# Mutating a minibinder against a Xanthocytophaga STAS domain-containing protein

Target sequence: MSKGVDIICNDQAEGVAQLTISGNLTLRNATTVKQALIEAQDKYKYLSVLLSEVNALDVSVIQIIMAAKSSNPAIQWNITLSDDIQTLLVRAGLTL

Starting binder: SKIAELEKDGKNKEAVKAMKKLAKAMKEGKPVPELMKELKEALKNSDMTQKDFKKVMDELLKQ

Computed backbone of the complex, before any changes:
């Protein structure tokens, strides 16, 4: 269907934000995802990142997520993936 | 604790309650836009300092 990524930031209270990322988390959209994560972690001390309704996930975005987790362990991650995508991660020996 | 102190203060009680709901939803990966709106409204009636707000949020989000 759509080849795009959807990124929504809810930030109505004092340095607190939830960043919701959905759609195609692929090489085509990797820079958009990376830039959104960089901007959010620079702007908000209390950041939640939710991945939901993920249609596709490439190694490029997996690496971006892993780097963000390593560089800022305070981010609250909640990642919901379809059975198909989860199976691919397990077979690749990756945990998000 | 700072949470217990603020909960005794009637001006700050609703803000702390909203902060607890927000922190729980963040840890559970639930949508927070209504909770952020609730917190923003509760803070309008609160005299909680930024220092105290940060201390409470740090405590609530500590793993």

Every structure and binding outcome here came from computation, and none was measured experimentally.

## The binder's loop and helix 4

The first design changed binder glycine 29 to asparagine, at a loop position that made a backbone hydrogen bond with target Asn78. Note on this mutation: predicted binding went down. The complex could not be modelled reliably, and the starting binder remained the incumbent. The loop may have needed a backbone shape that glycine adopts most easily.

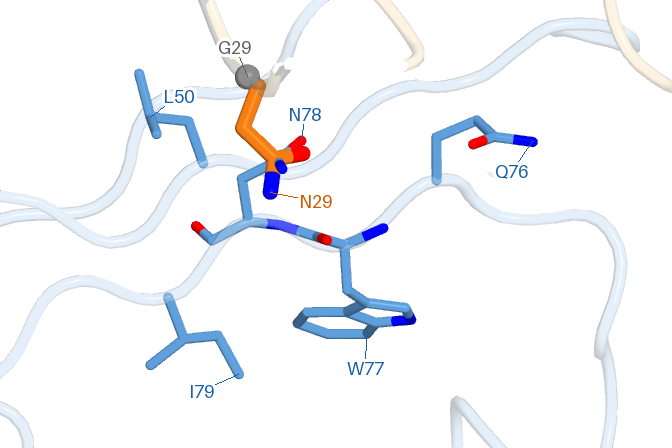
Glycine 29 to asparagine, overlaid on the earlier pose near target Gln76 and Asn78, with the old side chain gray, the new one orange and target residues blue. Here and below, any dashes link polar atoms that lie close in one sampled model; a bond that most other predictions lack is treated as absent in the text.

The next design combined valine 32 to tyrosine with glutamine 50 to tyrosine. Binder Val32, in the loop, rested against target Gln18 and shared a backbone hydrogen bond with it, while binder Gln50, in helix 4, had no lasting contact. The pair was worth a look, because it impaired predicted binding. No trustworthy placement emerged. The bulky rings may have crowded the interface, but neither could be blamed alone.

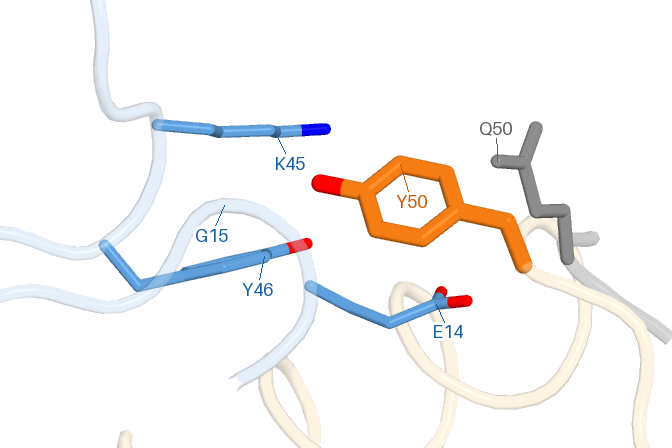
Glutamine 50 to tyrosine, overlaid on the earlier pose near target Glu14, Lys45 and Tyr46.

Glutamine 50 to lysine then changed that noncontacting position by itself. In the model, this rendered the binder stickier toward the target, and the design became the incumbent. Binder Lys50 only grazed target Glu14, so attraction between opposite charges was a likelier explanation than close packing.

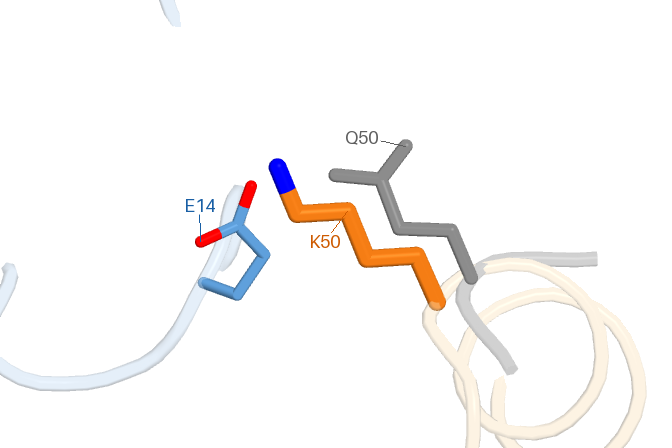
Glutamine 50 to lysine, with target Glu14.

## Across the target's strands

Methionine 26 to leucine altered a helix 2 residue that lay against target Val16, Tyr46, Leu47 and Ser48. On this prediction, binding would be about the same, so methionine stayed. Leucine touched target Gln18 and Ser48, suggesting that another aliphatic side chain could serve through different contacts.

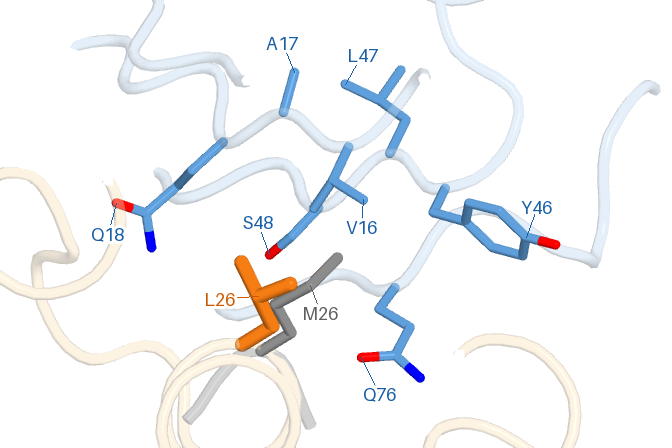
Methionine 26 to leucine, with target Val16, Gln18, Tyr46 and Ser48.

Proline 31 to isoleucine replaced a loop residue that only brushed target Gln18 and Leu50. The computed verdict was a large loss. The binder found no dependable position on the target. Such light contacts did not explain the drop, but proline's ring may have held the loop in shape for its neighbours' hydrogen bonds.

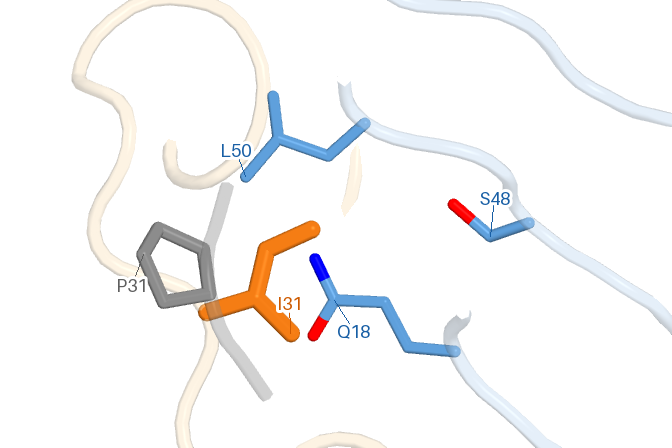
Proline 31 to isoleucine, with target Gln18, Ser48 and Leu50.

Aspartate 58 to glycine removed a helix 4 side chain that leaned on target Tyr46 and hydrogen-bonded to it. The consequence was that predicted binding worsened. Glycine scarcely reached the tyrosine and lost the hydrogen bond, and its flexibility may also have loosened the helix.

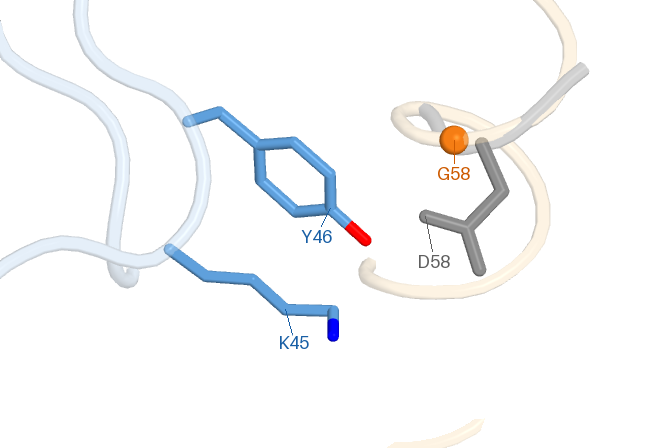
Aspartate 58 to glycine, with target Lys45 and Tyr46.

Methionine 26 to histidine revisited the side chain covering target Val16 and Tyr46 through Ser48. Note on this mutation: predicted binding went down sharply. The model gave no reliable complex. Since leucine had been tolerated, a rigid, polar ring probably suited this largely nonpolar patch poorly.

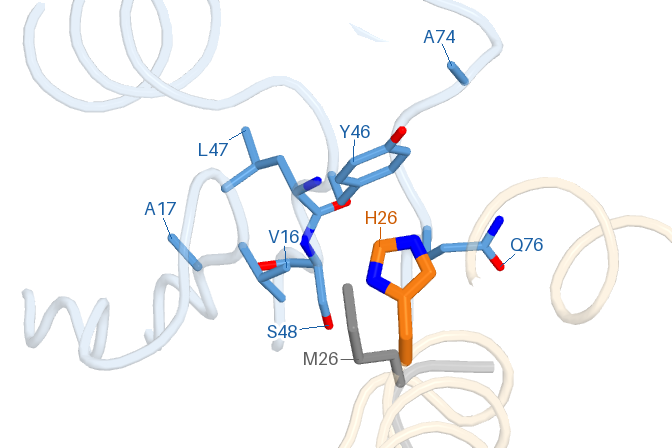
Methionine 26 to histidine, overlaid on the earlier pose near target Val16, Tyr46, Leu47 and Ser48.

## Around target Glu14 and Tyr46

Leucine 43 to arginine changed a helix 3 residue with no consistent target contact. It merited a look, because it improved predicted binding, and it joined Lys50 in the incumbent. Binder Arg43 formed a salt bridge with target Glu14. Its long, positive side chain apparently reached a loop acid that leucine could not engage.

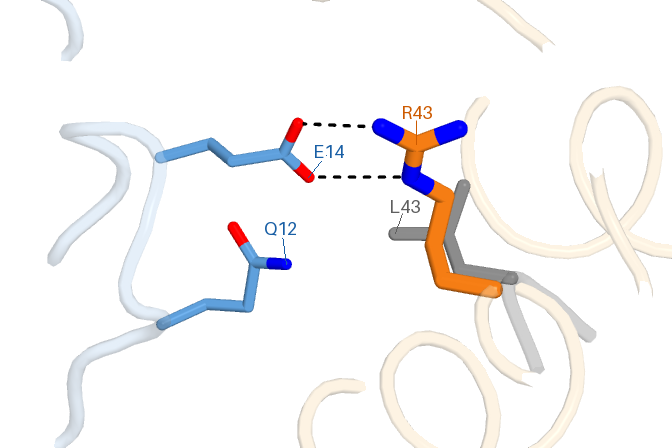
Leucine 43 to arginine, with target Gln12 and Glu14.

Phenylalanine 53 to glycine came with leucine 61 to lysine, both in helix 4. The phenylalanine had pressed against target Glu14 and Val16, and the leucine against target Tyr46. As modelled, the pair rendered the binder far less sticky toward the target. No credible bound arrangement remained. Lost hydrophobic packing was a plausible cause, though the two effects could not be separated.

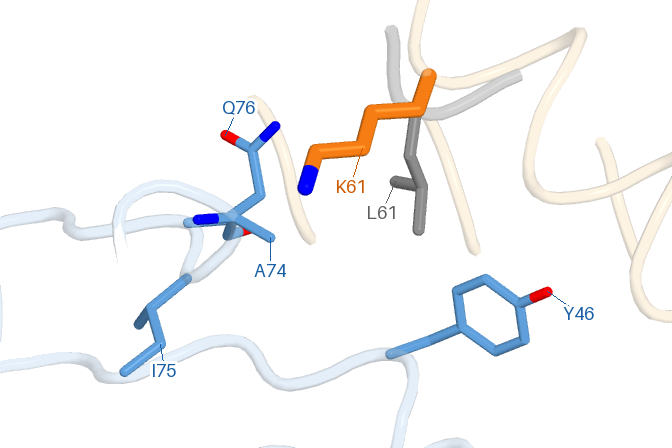
Leucine 61 to lysine, overlaid on the earlier pose near target Tyr46, Ala74 and Gln76.

Another design paired lysine 54 to arginine with lysine 62 to glutamate. Binder Lys54, in helix 4, met target Tyr46 through packing and a backbone hydrogen bond, while Lys62, in the binder's tail, had no regular partner on the target. On this prediction, the pair would make binding stronger, and both were carried forward. The arginine kept the same contacts and the glutamate gained none, so contacts neither explained the gain nor showed which mutation produced it.

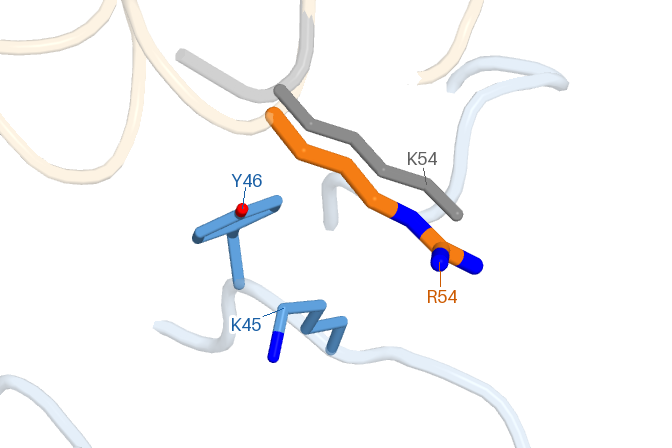
Lysine 54 to arginine, with target Lys45 and Tyr46.

## The binder's loop and its flanks

Valine 32 to histidine changed the loop residue that packed and hydrogen-bonded with target Gln18. The predicted verdict was a large loss. Histidine still touched that glutamine, but the backbone hydrogen bond disappeared. Binder Leu39 also left target Gln12, and binder Met57 left target Val16. A ring here may have displaced the loop, which would also fit the earlier tyrosine design.

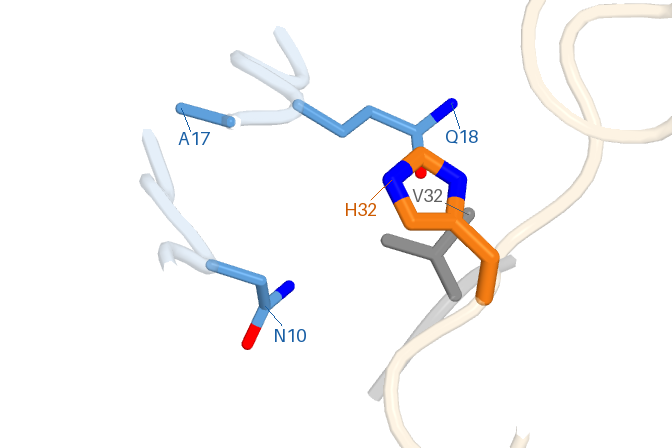
Valine 32 to histidine, with target Asn10, Ala17 and Gln18.

Proline 33 to asparagine altered a helix 3 residue in faint contact with target Asn10. Predicted binding roughly held, and the incumbent stood. The new side chain settled against target Asn10, perhaps offsetting lost contacts between binder Leu39 and target Gln12, and between binder Met57 and target Val16.

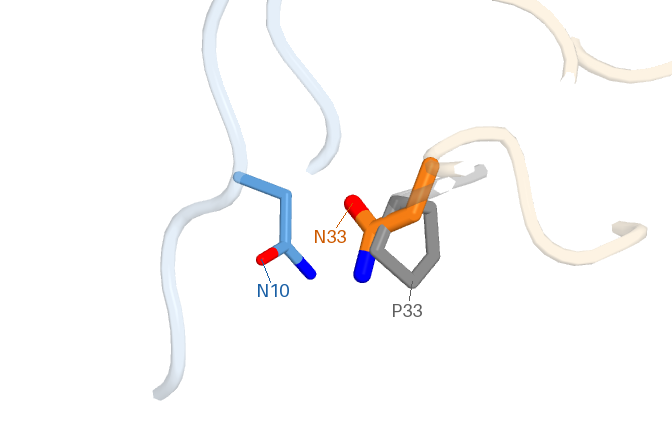
Proline 33 to asparagine, with target Asn10.

Lysine 27 to arginine replaced a helix 2 residue that skimmed target Gln76 and Asn78. Note on this mutation: predicted binding went up, and the design became the incumbent. Binder Arg27 made a backbone hydrogen bond with target Asn78. Binder Val32, Met36 and Phe53 gained contacts with target Gln12, Ala13 and Tyr46, respectively, while binder Met36 left target Asp11 and Ala17, and binder Leu39 left target Gln12. With the charge unchanged, the new bond and altered seating were the likely reasons.

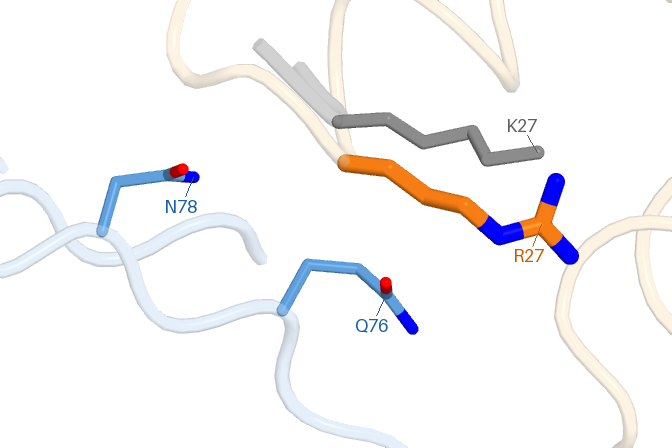
Lysine 27 to arginine, with target Gln76 and Asn78.

Proline 33 to asparagine recurred on this incumbent, where the proline lightly touched target Gln12. The repeat was worth a look, because it now impaired predicted binding. Asparagine again met target Asn10, but binder Val32 lost its contact with target Gln12 and its backbone hydrogen bond with target Gln18. Binder Phe53 shifted from target Tyr46 to Val16, and binder Met36 regained target Asp11. A previously tolerated mutation seemed to undo part of the new seating.

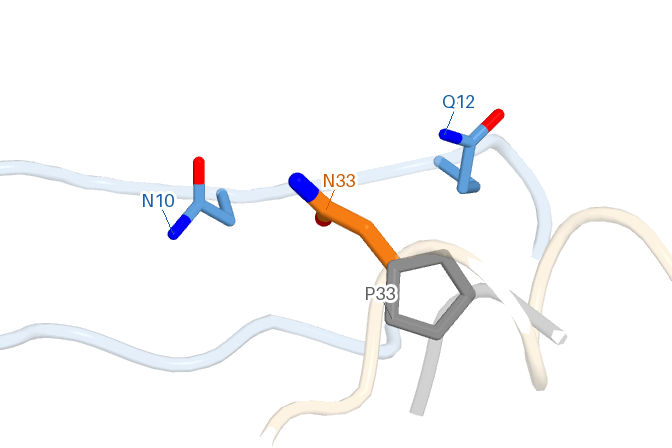
Proline 33 to asparagine, with target Asn10 and Gln12.

## Along binder helices 3 and 4

Phenylalanine 53 to alanine removed the helix 4 ring lying against target Glu14 and Tyr46. In the model, this left the binder much less sticky toward the target. It could not be placed with confidence. A methyl group probably could not fill the ring's space, consistent with the earlier design carrying glycine here.

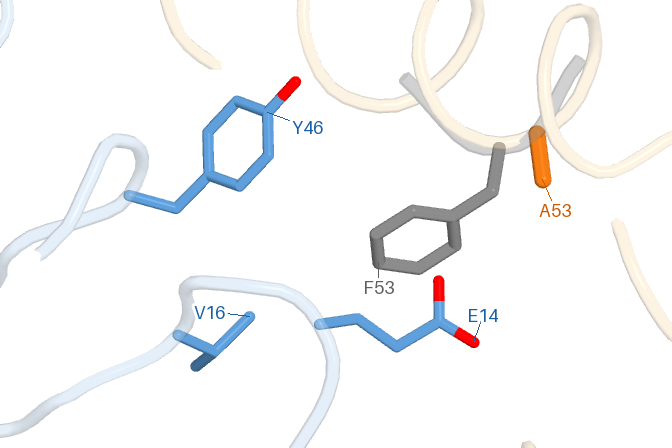
Phenylalanine 53 to alanine, overlaid on the earlier pose near target Glu14, Val16 and Tyr46.

Methionine 36 to phenylalanine changed a helix 3 residue nestled against target Gln12, Ala13 and Val16. On this prediction, binding would be far weaker. Yet the new residue touched target Asn10, Asp11, Gln12, Val16 and Ala17, with a backbone hydrogen bond to Gln12, and binder Lys50 met target Glu14. Meanwhile binder Arg27 lost its bond with target Asn78, binder Val32 left target Gln12, and binder Phe53 traded target Tyr46 for Val16. The rigid ring apparently gained local contacts at the expense of the overall fit.

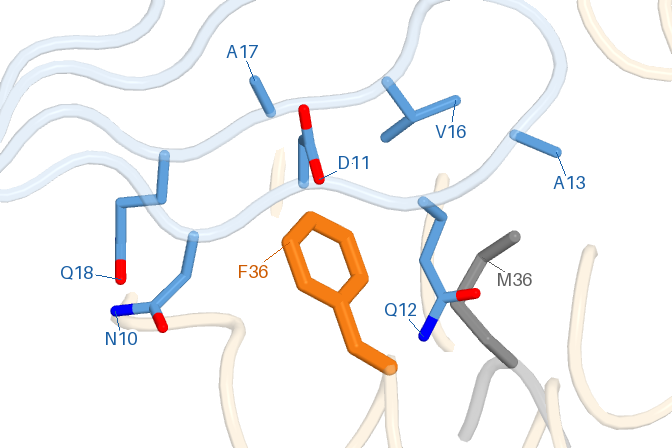
Methionine 36 to phenylalanine, with target Asn10, Asp11, Gln12, Ala13 and Val16.

Lysine 44 to proline altered a helix 3 position without a persistent target contact. The computed verdict was a large loss, and no convincing complex formed. Proline lacks the backbone hydrogen needed within a helix, so it probably distorted the segment carrying binder Met36 and Arg43.

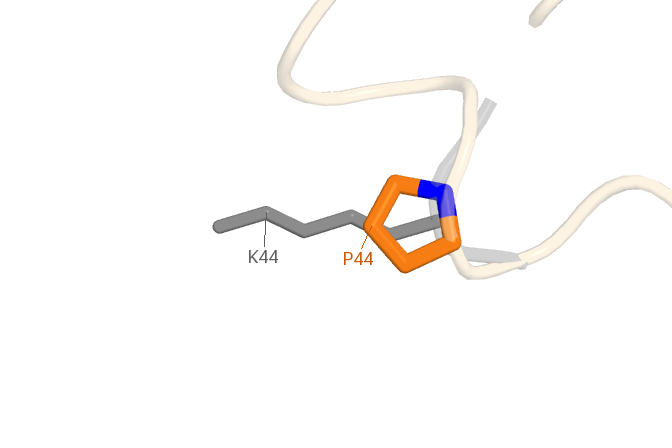
Lysine 44 to proline, overlaid on the earlier pose, with no target residue near enough to draw.

Leucine 61 to methionine replaced a helix 4 side chain spanning target Tyr46 and Gln76. As a consequence, predicted binding worsened greatly. Methionine kept only the glutamine contact, binder Phe53 also left target Tyr46, and binder Val32 left target Gln12. Binder Met36 exchanged target Ala13 for Asp11, Ala17 and a backbone hydrogen bond with Gln12. Leucine's branched shape may have helped hold helix 4 against the tyrosine.

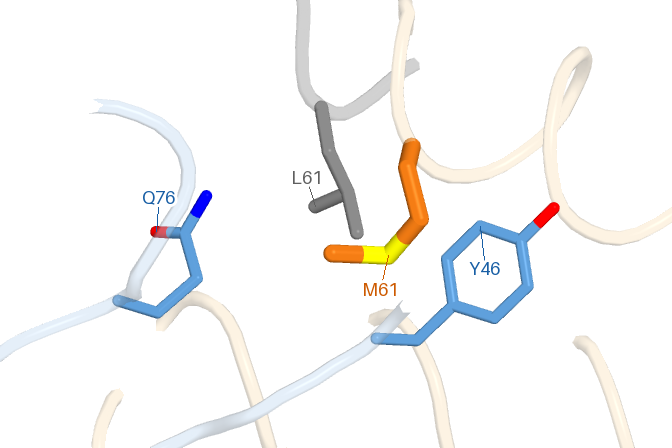
Leucine 61 to methionine, with target Tyr46 and Gln76.

## The whole interface

The best design carried lysine 27 to arginine, leucine 43 to arginine, glutamine 50 to lysine, lysine 54 to arginine and lysine 62 to glutamate. It was predicted to bind far better than the starting binder, with a confidently modelled interface.

Final binder: SKIAELEKDGKNKEAVKAMKKLAKAMREGKPVPELMKELKEARKNSDMTKKDFRKVMDELLEQ

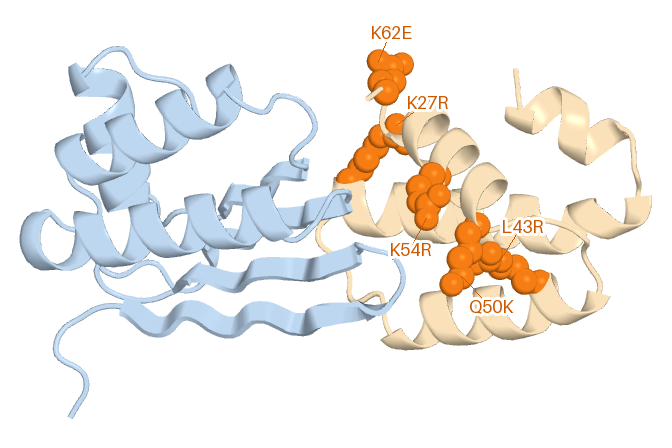
The final complex, with the target pale blue, the binder pale orange and side chains that differ from the start as orange spheres.

The predictions favored closely fitting nonpolar side chains around target Val16 and Tyr46. On the binder, that meant methionine or leucine at 26, flexible methionine at 36, phenylalanine at 53 and branched leucine at 61, alongside Met57. Binder Arg54 and Asp58 added hydrogen bonds to target Tyr46, and the aspartate paired with target Lys45. Positive side chains at binder positions 43 and 50 were favored near target Glu14.

The models also favored backbone hydrogen bonds linking binder Met26, Arg27 and Gly29 to target Asn78, and binder Lys30 and Val32 to target Gln18, probably supported by the binder's Pro31 and Pro33. Within the binder, they argued against replacing the loop's glycine or proline, putting rings at 26, 32 or 36, trimming the side chains at 53 or 58, and introducing proline at 44 in helix 3.